Student: The target is a MarR family winged helix-turn-helix transcriptional regulator from Evtepia.

Target sequence: METLNHRAYQVTQLACIVNQLHRMAMRMPPDVLPSGMTISQLSTIGFLYFSQQGDVYQKDIESFFKLRRSTVSSQLDTLEKKGLIQRVPVSHDARLKKLVLTEEGLRISGQVLLVLEQMNDFMIQGLSQEETVVLTNLLRKIEQNLSRIG

Starting nanobody, numbered sequentially: QVQLQESGGGLVQAGGSLRLSCTASGRTSSILAMGWFRQAPGKDREFVAAISSRGDGTDNAGSVKGRFTISRDNAKNTVYLQMNSLKPEDTAVYYCAATTRFYSRRSENYDYWGQGTQVTVSS

Predicted starting complex, target first:
Amino acid sequence: METLNHRAYQVTQLACIVNQLHRMAMRMPPDVLPSGMTISQLSTIGFLYFSQQGDVYQKDIESFFKLRRSTVSSQLDTLEKKGLIQRVPVSHDARLKKLVLTEEGLRISGQVLLVLEQMNDFMIQGLSQEETVVLTNLLRKIEQNLSRIG
Amino acid sequence: QVQLQESGGGLVQAGGSLRLSCTASGRTSSILAMGWFRQAPGKDREFVAAISSRGDGTDNAGSVKGRFTISRDNAKNTVYLQMNSLKPEDTAVYYCAATTRFYSRRSENYDYWGQGTQVTVSS
């Protein structure tokens, strides 16, 4: 265990970090957000909140989060069941539907951003401002590398 | 190890405005959220608003939505509550609070509290 933690595999360290972030989201106080929200669902609401000046489609969620269509479809169904988003026709052609935050979705968006910011602040405690910038750039490079595989 | 100091309370006529300030000092780097609670005579302490440490996320109680705006100036470690369109029902002692834990609307989840500042709204 200690030998693996020292230099063996960054992919293993990232997997552990992802698991820890998932657990952190699951431990949110029950009075803040609807129960059972995952970090992916929180992030999707945040994405929709910051994207309100344009139309957002399911493909945009798939592309931004690098998720399979079936995974995104299931997540969006859950958010719609919770009354946080809705699918709205863009034209007379009902086959094309954009994703919008409902009034309730907009109401909780401030709370979602509070939670996401707190998770981020906790993760980067002890890092300097310069280290945080470097981290952001390194994560972008890793994302680009993984995106080439598919 | 965090001290919170409120200011800006006072007497105002219905429909008027006030801005409350709360300055944090001490070991502020571990604070994850700050907010305002209020307590009217004979009532329980009520959540008013909260803001994340960087200011990206805010939450406002339904009773003050659209009238009160929480904001912050991180250079001064100061959180503001801009209160507009004040009503007699807003009369209370307003407390600044801070937490090192996950944000909550429940007062039990806040670790640090100011002394309170009186806001009185006359009709």

Tutor: Every structure and binding outcome we discuss is computed, not measured.

Student: What happens when the nanobody takes R54Y and F102M?

Tutor: Computed binding goes down sharply, and the mutant cannot be placed reliably. In the parent, our best design so far, R54 in CDR2 forms salt bridges with target E117 and D121, while F102 in CDR3 nestles against target M24, P29, Q118 and M119. Tyrosine lacks the charge and methionine lacks the flat ring, so either change could be responsible.

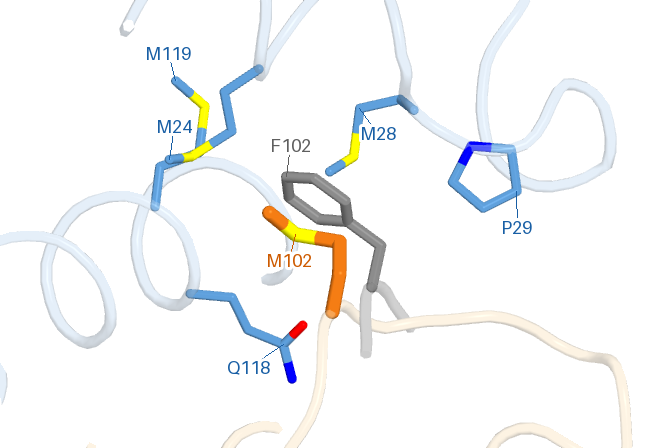
F102M beside target M24, P29, Q118 and M119, with the old side chain gray, the new one orange and target residues blue. Only one of the repeated predictions is pictured each time, with dashes for its possible hydrogen bonds; the text goes by what most predictions agree on, which may be fewer bonds.

Student: What about R101Y, Y103N and R106Y, all in CDR3?

Tutor: Predicted affinity decreases greatly, leaving no trustworthy binding mode. The parent's R101 hydrogen-bonds to target Q118 through backbone, and R106 only grazes target D31. Y103 lies against target V32, L114 and Q118, a surface that a small, polar asparagine would probably cover poorly, though that change isn't tested alone.

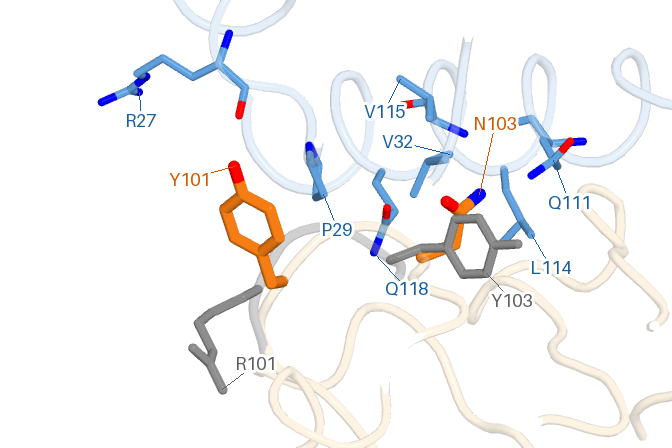
Y103N and R101Y laid onto the parent's pose, near target V32, L114 and Q118.

Student: And L32A, D59L and F102N?

Tutor: Computed binding goes far down, with no dependable placement. The parent's L32, in CDR1, touches target Q118, and its D59, in CDR2, hydrogen-bonds to target Q111. Alanine offers less surface, leucine cannot make a side-chain hydrogen bond, and asparagine puts a polar group into the largely greasy site of F102. Any of these might matter.

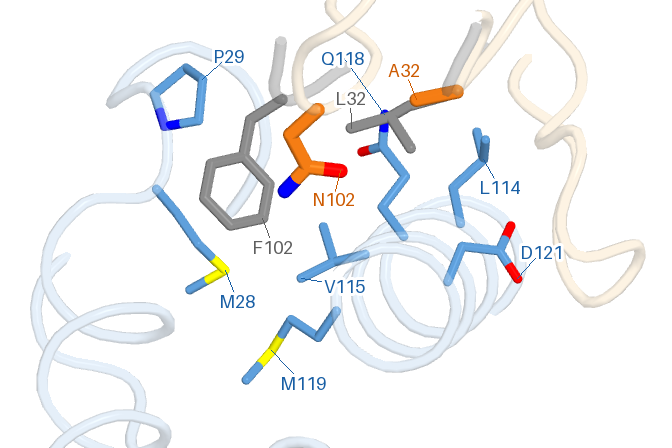
F102N and L32A laid onto the parent's pose, near target P29, Q118, M119 and D121.

Student: How does R54S with R105Y fare?

Tutor: Predicted affinity increases, and this mutant becomes the parent. S54 gives up the salt bridges but hydrogen-bonds to target E117. In CDR3, R105 sat near the like-charged target R107. Y105 keeps the backbone hydrogen bond to target D31, rests against D31 and V32, and hydrogen-bonds to Q111. Less repulsion and better packing may explain the gain, though the changes share the credit.

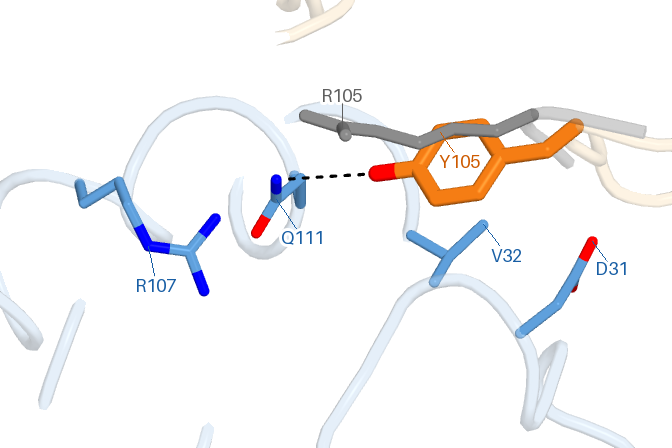
R105Y with target D31, V32, R107 and Q111.

Student: What does G57R do by itself in CDR2?

Tutor: It sends computed binding down steeply, and the complex becomes uncertain. The parent's G57 makes a backbone hydrogen bond to target E117. Arginine might seem a natural partner for that glutamate, but perhaps its charge is ill suited to the neighboring target L113 and L114.

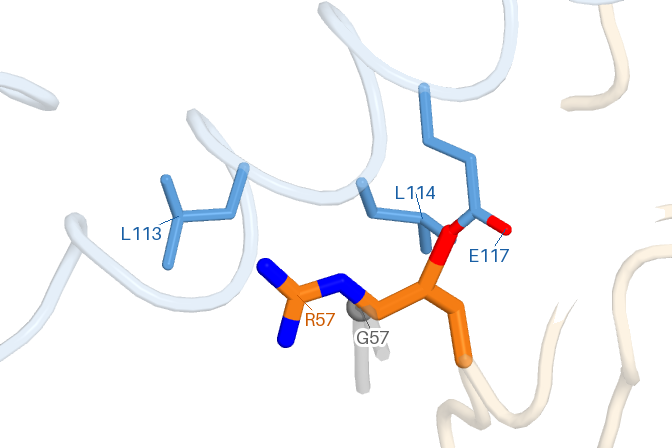
G57R with target L113, L114 and E117.

Student: Suppose we combine L32H, G57Y and T58R.

Tutor: Computed binding goes up, so all three carry forward. H32 retains leucine's contacts with target D121 and F122 and adds a backbone hydrogen bond to Q118. Y57 trades glycine's hydrogen bond for packing against target F50, L113, L114 and E117. Position 58 hardly meets the target with either side chain. An aromatic ring over that mostly hydrophobic patch is a plausible contributor, but its effect isn't isolated.

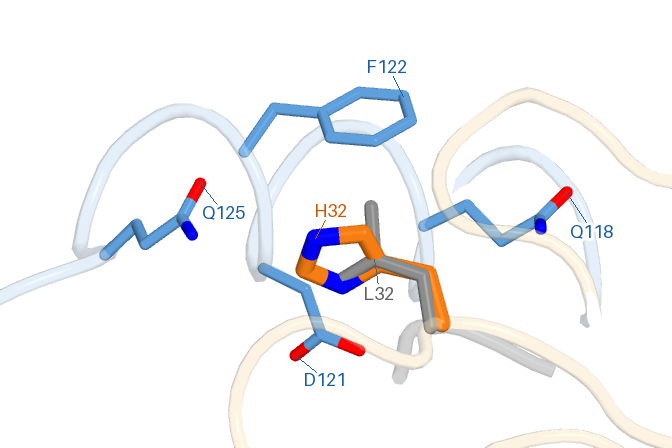
L32H with target Q118, D121, F122 and Q125.

Student: What comes of Y57G together with Y105F?

Tutor: Predicted affinity decreases. G57 merely brushes the target surface that tyrosine covered. F105 still lies against target D31 and V32, but without a hydroxyl it loses the hydrogen bond to Q111. The nanobody's S53 also loses its bond to target E117. Both tyrosines stay, though we can't tell which matters more.

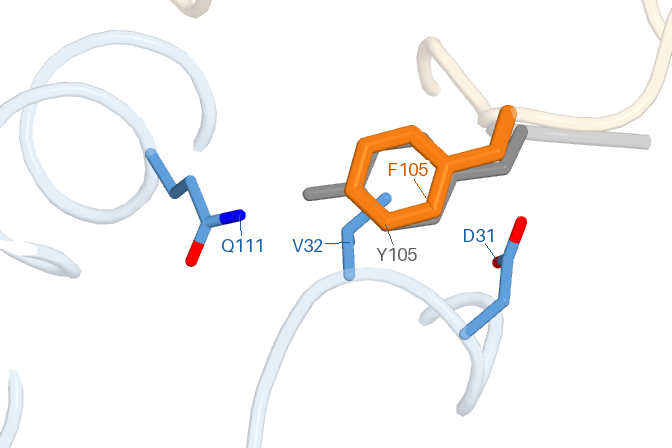
Y105F with target D31, V32 and Q111.

Student: How about S53D and F102Y?

Tutor: There is a large decrease in predicted affinity, and no convincing complex emerges. The parent's S53 hydrogen-bonds to target E117 and D121, both of which would be expected to repel aspartate. F102 is now surrounded by target M24, M28, P29, V115, Q118, M119 and F122, where an added hydroxyl may find neither room nor a partner.

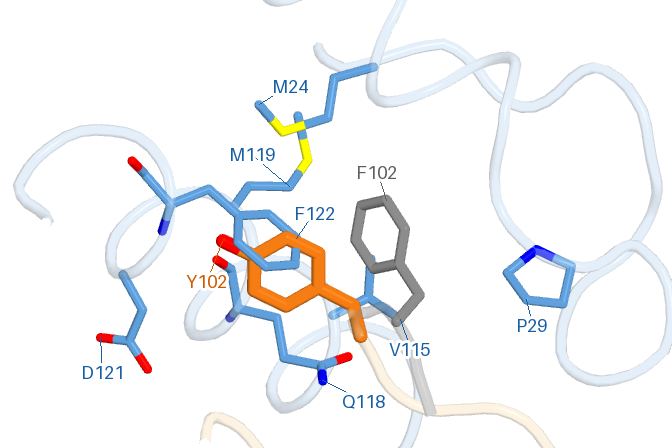
F102Y laid onto the parent's pose, among target M24, P29, V115, M119 and F122.

Student: What if we make S52V and Y105W?

Tutor: Computed binding goes down a long way, with the mutant's position unresolved. In CDR2, the parent's S52 touches target L114 and hydrogen-bonds to E117, a bond valine's side chain cannot make. Tryptophan is bulkier than Y105 and may fit badly beside target D31, V32 and Q111.

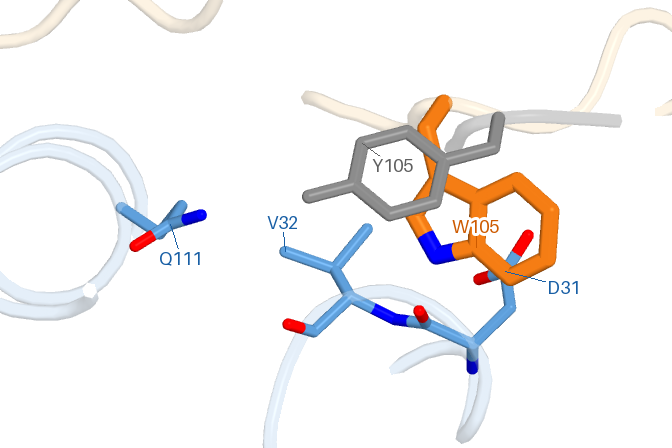
Y105W laid onto the parent's pose, near target D31, V32 and Q111.

Student: Next is A33F with R101S.

Tutor: Predicted affinity decreases markedly, and no placement is credible. The parent's A33, in CDR1, scarcely reaches target Q118, so phenylalanine might crowd the loops. Serine could in principle keep R101's backbone hydrogen bond to Q118. The contacts don't settle the cause.

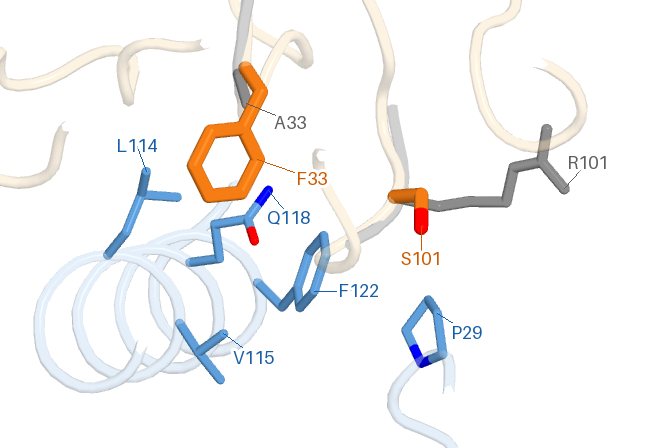
R101S and A33F laid onto the parent's pose, near target P29, L114 and Q118.

Student: And H32R paired with F102L?

Tutor: Down goes computed binding, by a wide margin and without a reliable complex. Arginine replaces the compact ring that the parent holds against target D121 and F122. Leucine keeps position 102 hydrophobic, but may fill the pocket around target V115 and M119 less completely.

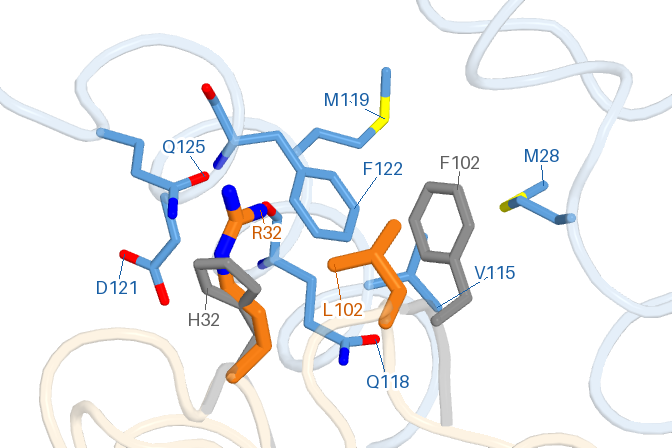
F102L and H32R laid onto the parent's pose, near target V115, M119, D121 and F122.

Student: What does R58T, which restores the starting residue, do alone?

Tutor: Predicted affinity increases, making this the new parent. Both side chains only skim target G110 and L114, so local contacts don't explain it. Elsewhere, H32 gains contact with target Q125, S52 with E117, and F102 with R27, while S104 loses its packing against P29. Threonine may let the loops settle differently, and the earlier triple change may have gained despite its arginine.

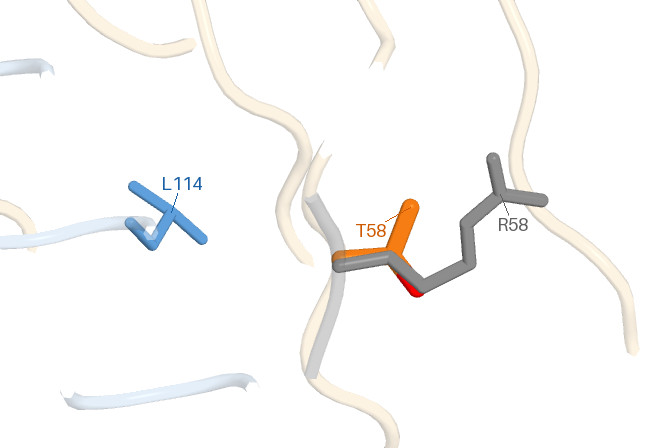
R58T beside target L114.

Student: What about R106A?

Tutor: Computed binding is essentially unchanged, and the parent stays. Alanine, like arginine, makes only glancing contact with target D31, though the nanobody's S104 regains its packing against target P29. This long side chain appears to contribute little.

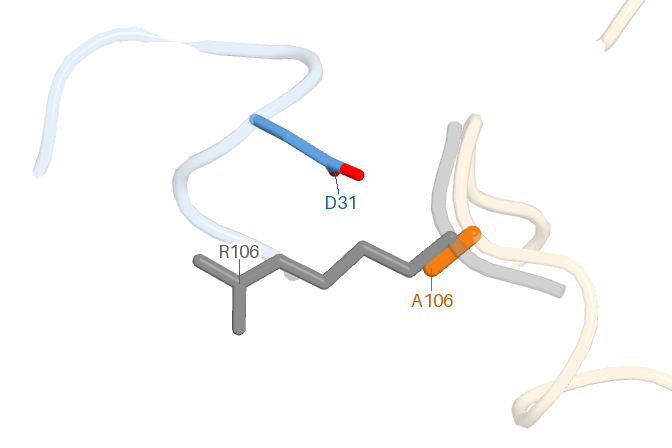
R106A beside target D31.

Student: How do D59I, Y105R and R106I do together?

Tutor: Predicted affinity decreases drastically, and the binding mode is left in doubt. The parent's D59 touches target Q111, and isoleucine removes its polar character. Arginine at 105 gives up the ring against target D31 and V32 and may revive the repulsion with R107. Position 106 tolerated alanine, but that doesn't clear isoleucine.

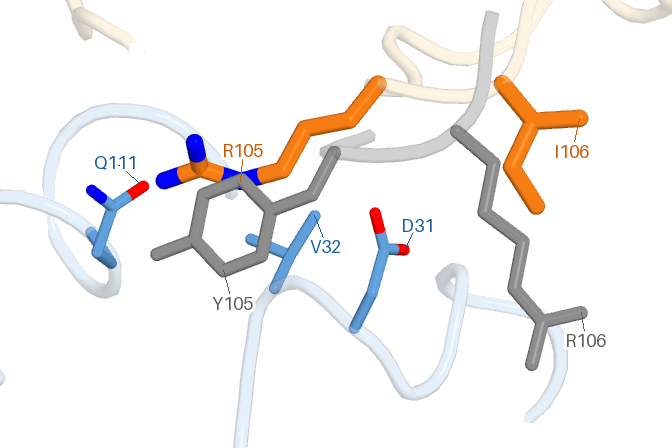
Y105R and R106I with target D31, V32 and Q111.

Student: And Y105L on its own?

Tutor: Computed binding goes down. L105 keeps the backbone hydrogen bond and packing with target D31 but loses V32. The nanobody's D59 gains a hydrogen bond to target Q111, apparently too little to compensate. Tyrosine's ring seems to span this target loop better than leucine does.

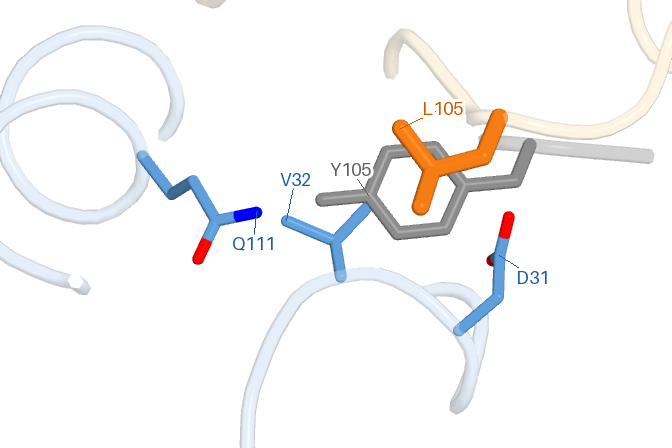
Y105L with target D31, V32 and Q111.

Student: What happens with T99R and F102I?

Tutor: The decrease in predicted affinity is large, with no dependable fit. The parent's T99, in CDR3, sits at the fringe of target Q118, where arginine may be too big. Branched isoleucine probably cannot match the reach of F102 from target M24 and R27 across to F122. Either could be the cause.

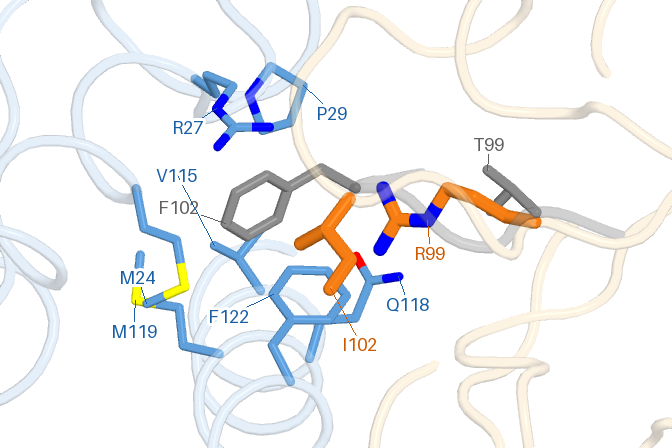
F102I and T99R laid onto the parent's pose, near target M24, R27, Q118 and F122.

Student: What does S52Q do?

Tutor: Computed binding goes down severely, and the nanobody's placement becomes unclear. The parent's S52 tucks against target L114 and E117 and hydrogen-bonds to the latter. Glutamine can form hydrogen bonds too, so its length is the likelier problem. The valine mutant also fits a need for something small and polar, although it carried another change.

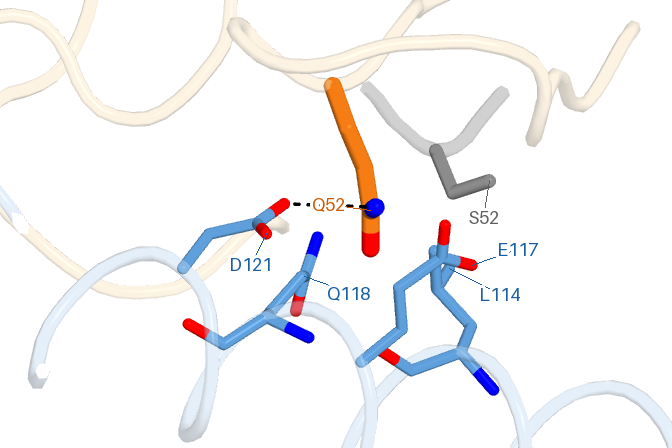
S52Q with target L114, E117, Q118 and D121.

Student: Which design comes out best overall?

Tutor: The parent established by R58T. It differs from the start by L32H, R54S, G57Y and R105Y, its interface is confidently modelled, and its predicted affinity is far higher.

Final sequence: QVQLQESGGGLVQAGGSLRLSCTASGRTSSIHAMGWFRQAPGKDREFVAAISSSGDYTDNAGSVKGRFTISRDNAKNTVYLQMNSLKPEDTAVYYCAATTRFYSYRSENYDYWGQGTQVTVSS

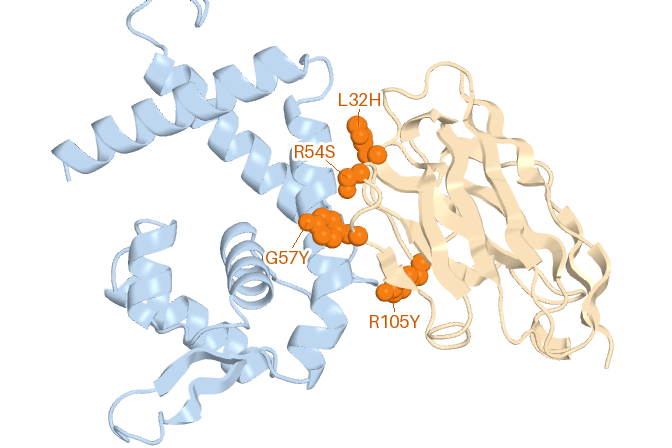
The final complex, with the target pale blue, the nanobody pale orange and side chains that differ from the start as orange spheres.

Student: So what does this target want from a binder?

Tutor: The predictions favor aromatic side chains on its hydrophobic patches. The nanobody's F102 fills the pocket lined by target M24, M28, P29, V115, M119 and F122. Every mutant replacing it has much lower computed binding, though always alongside other changes. Y103 covers target V32, L114 and V115, Y57 covers F50, L113 and L114, and Y105 lies along D31 and V32, where leucine does less well.

Around the acidic target E117 and D121, the predictions favor small hydrogen-bonding residues, with serines at nanobody positions 52, 53 and 54. H32 rests against target D121, F122 and Q125. Backbone hydrogen bonds link H32, R101 and Y103 to target Q118, and S104 and Y105 both bond to target D31.

They argue against glutamine at nanobody position 52 and arginine at 57 or 58, and less directly against an acid at 53 or arginine at 105. Position 106 accepts alanine, but light contact is no guarantee that a position is free to change, as 58 shows.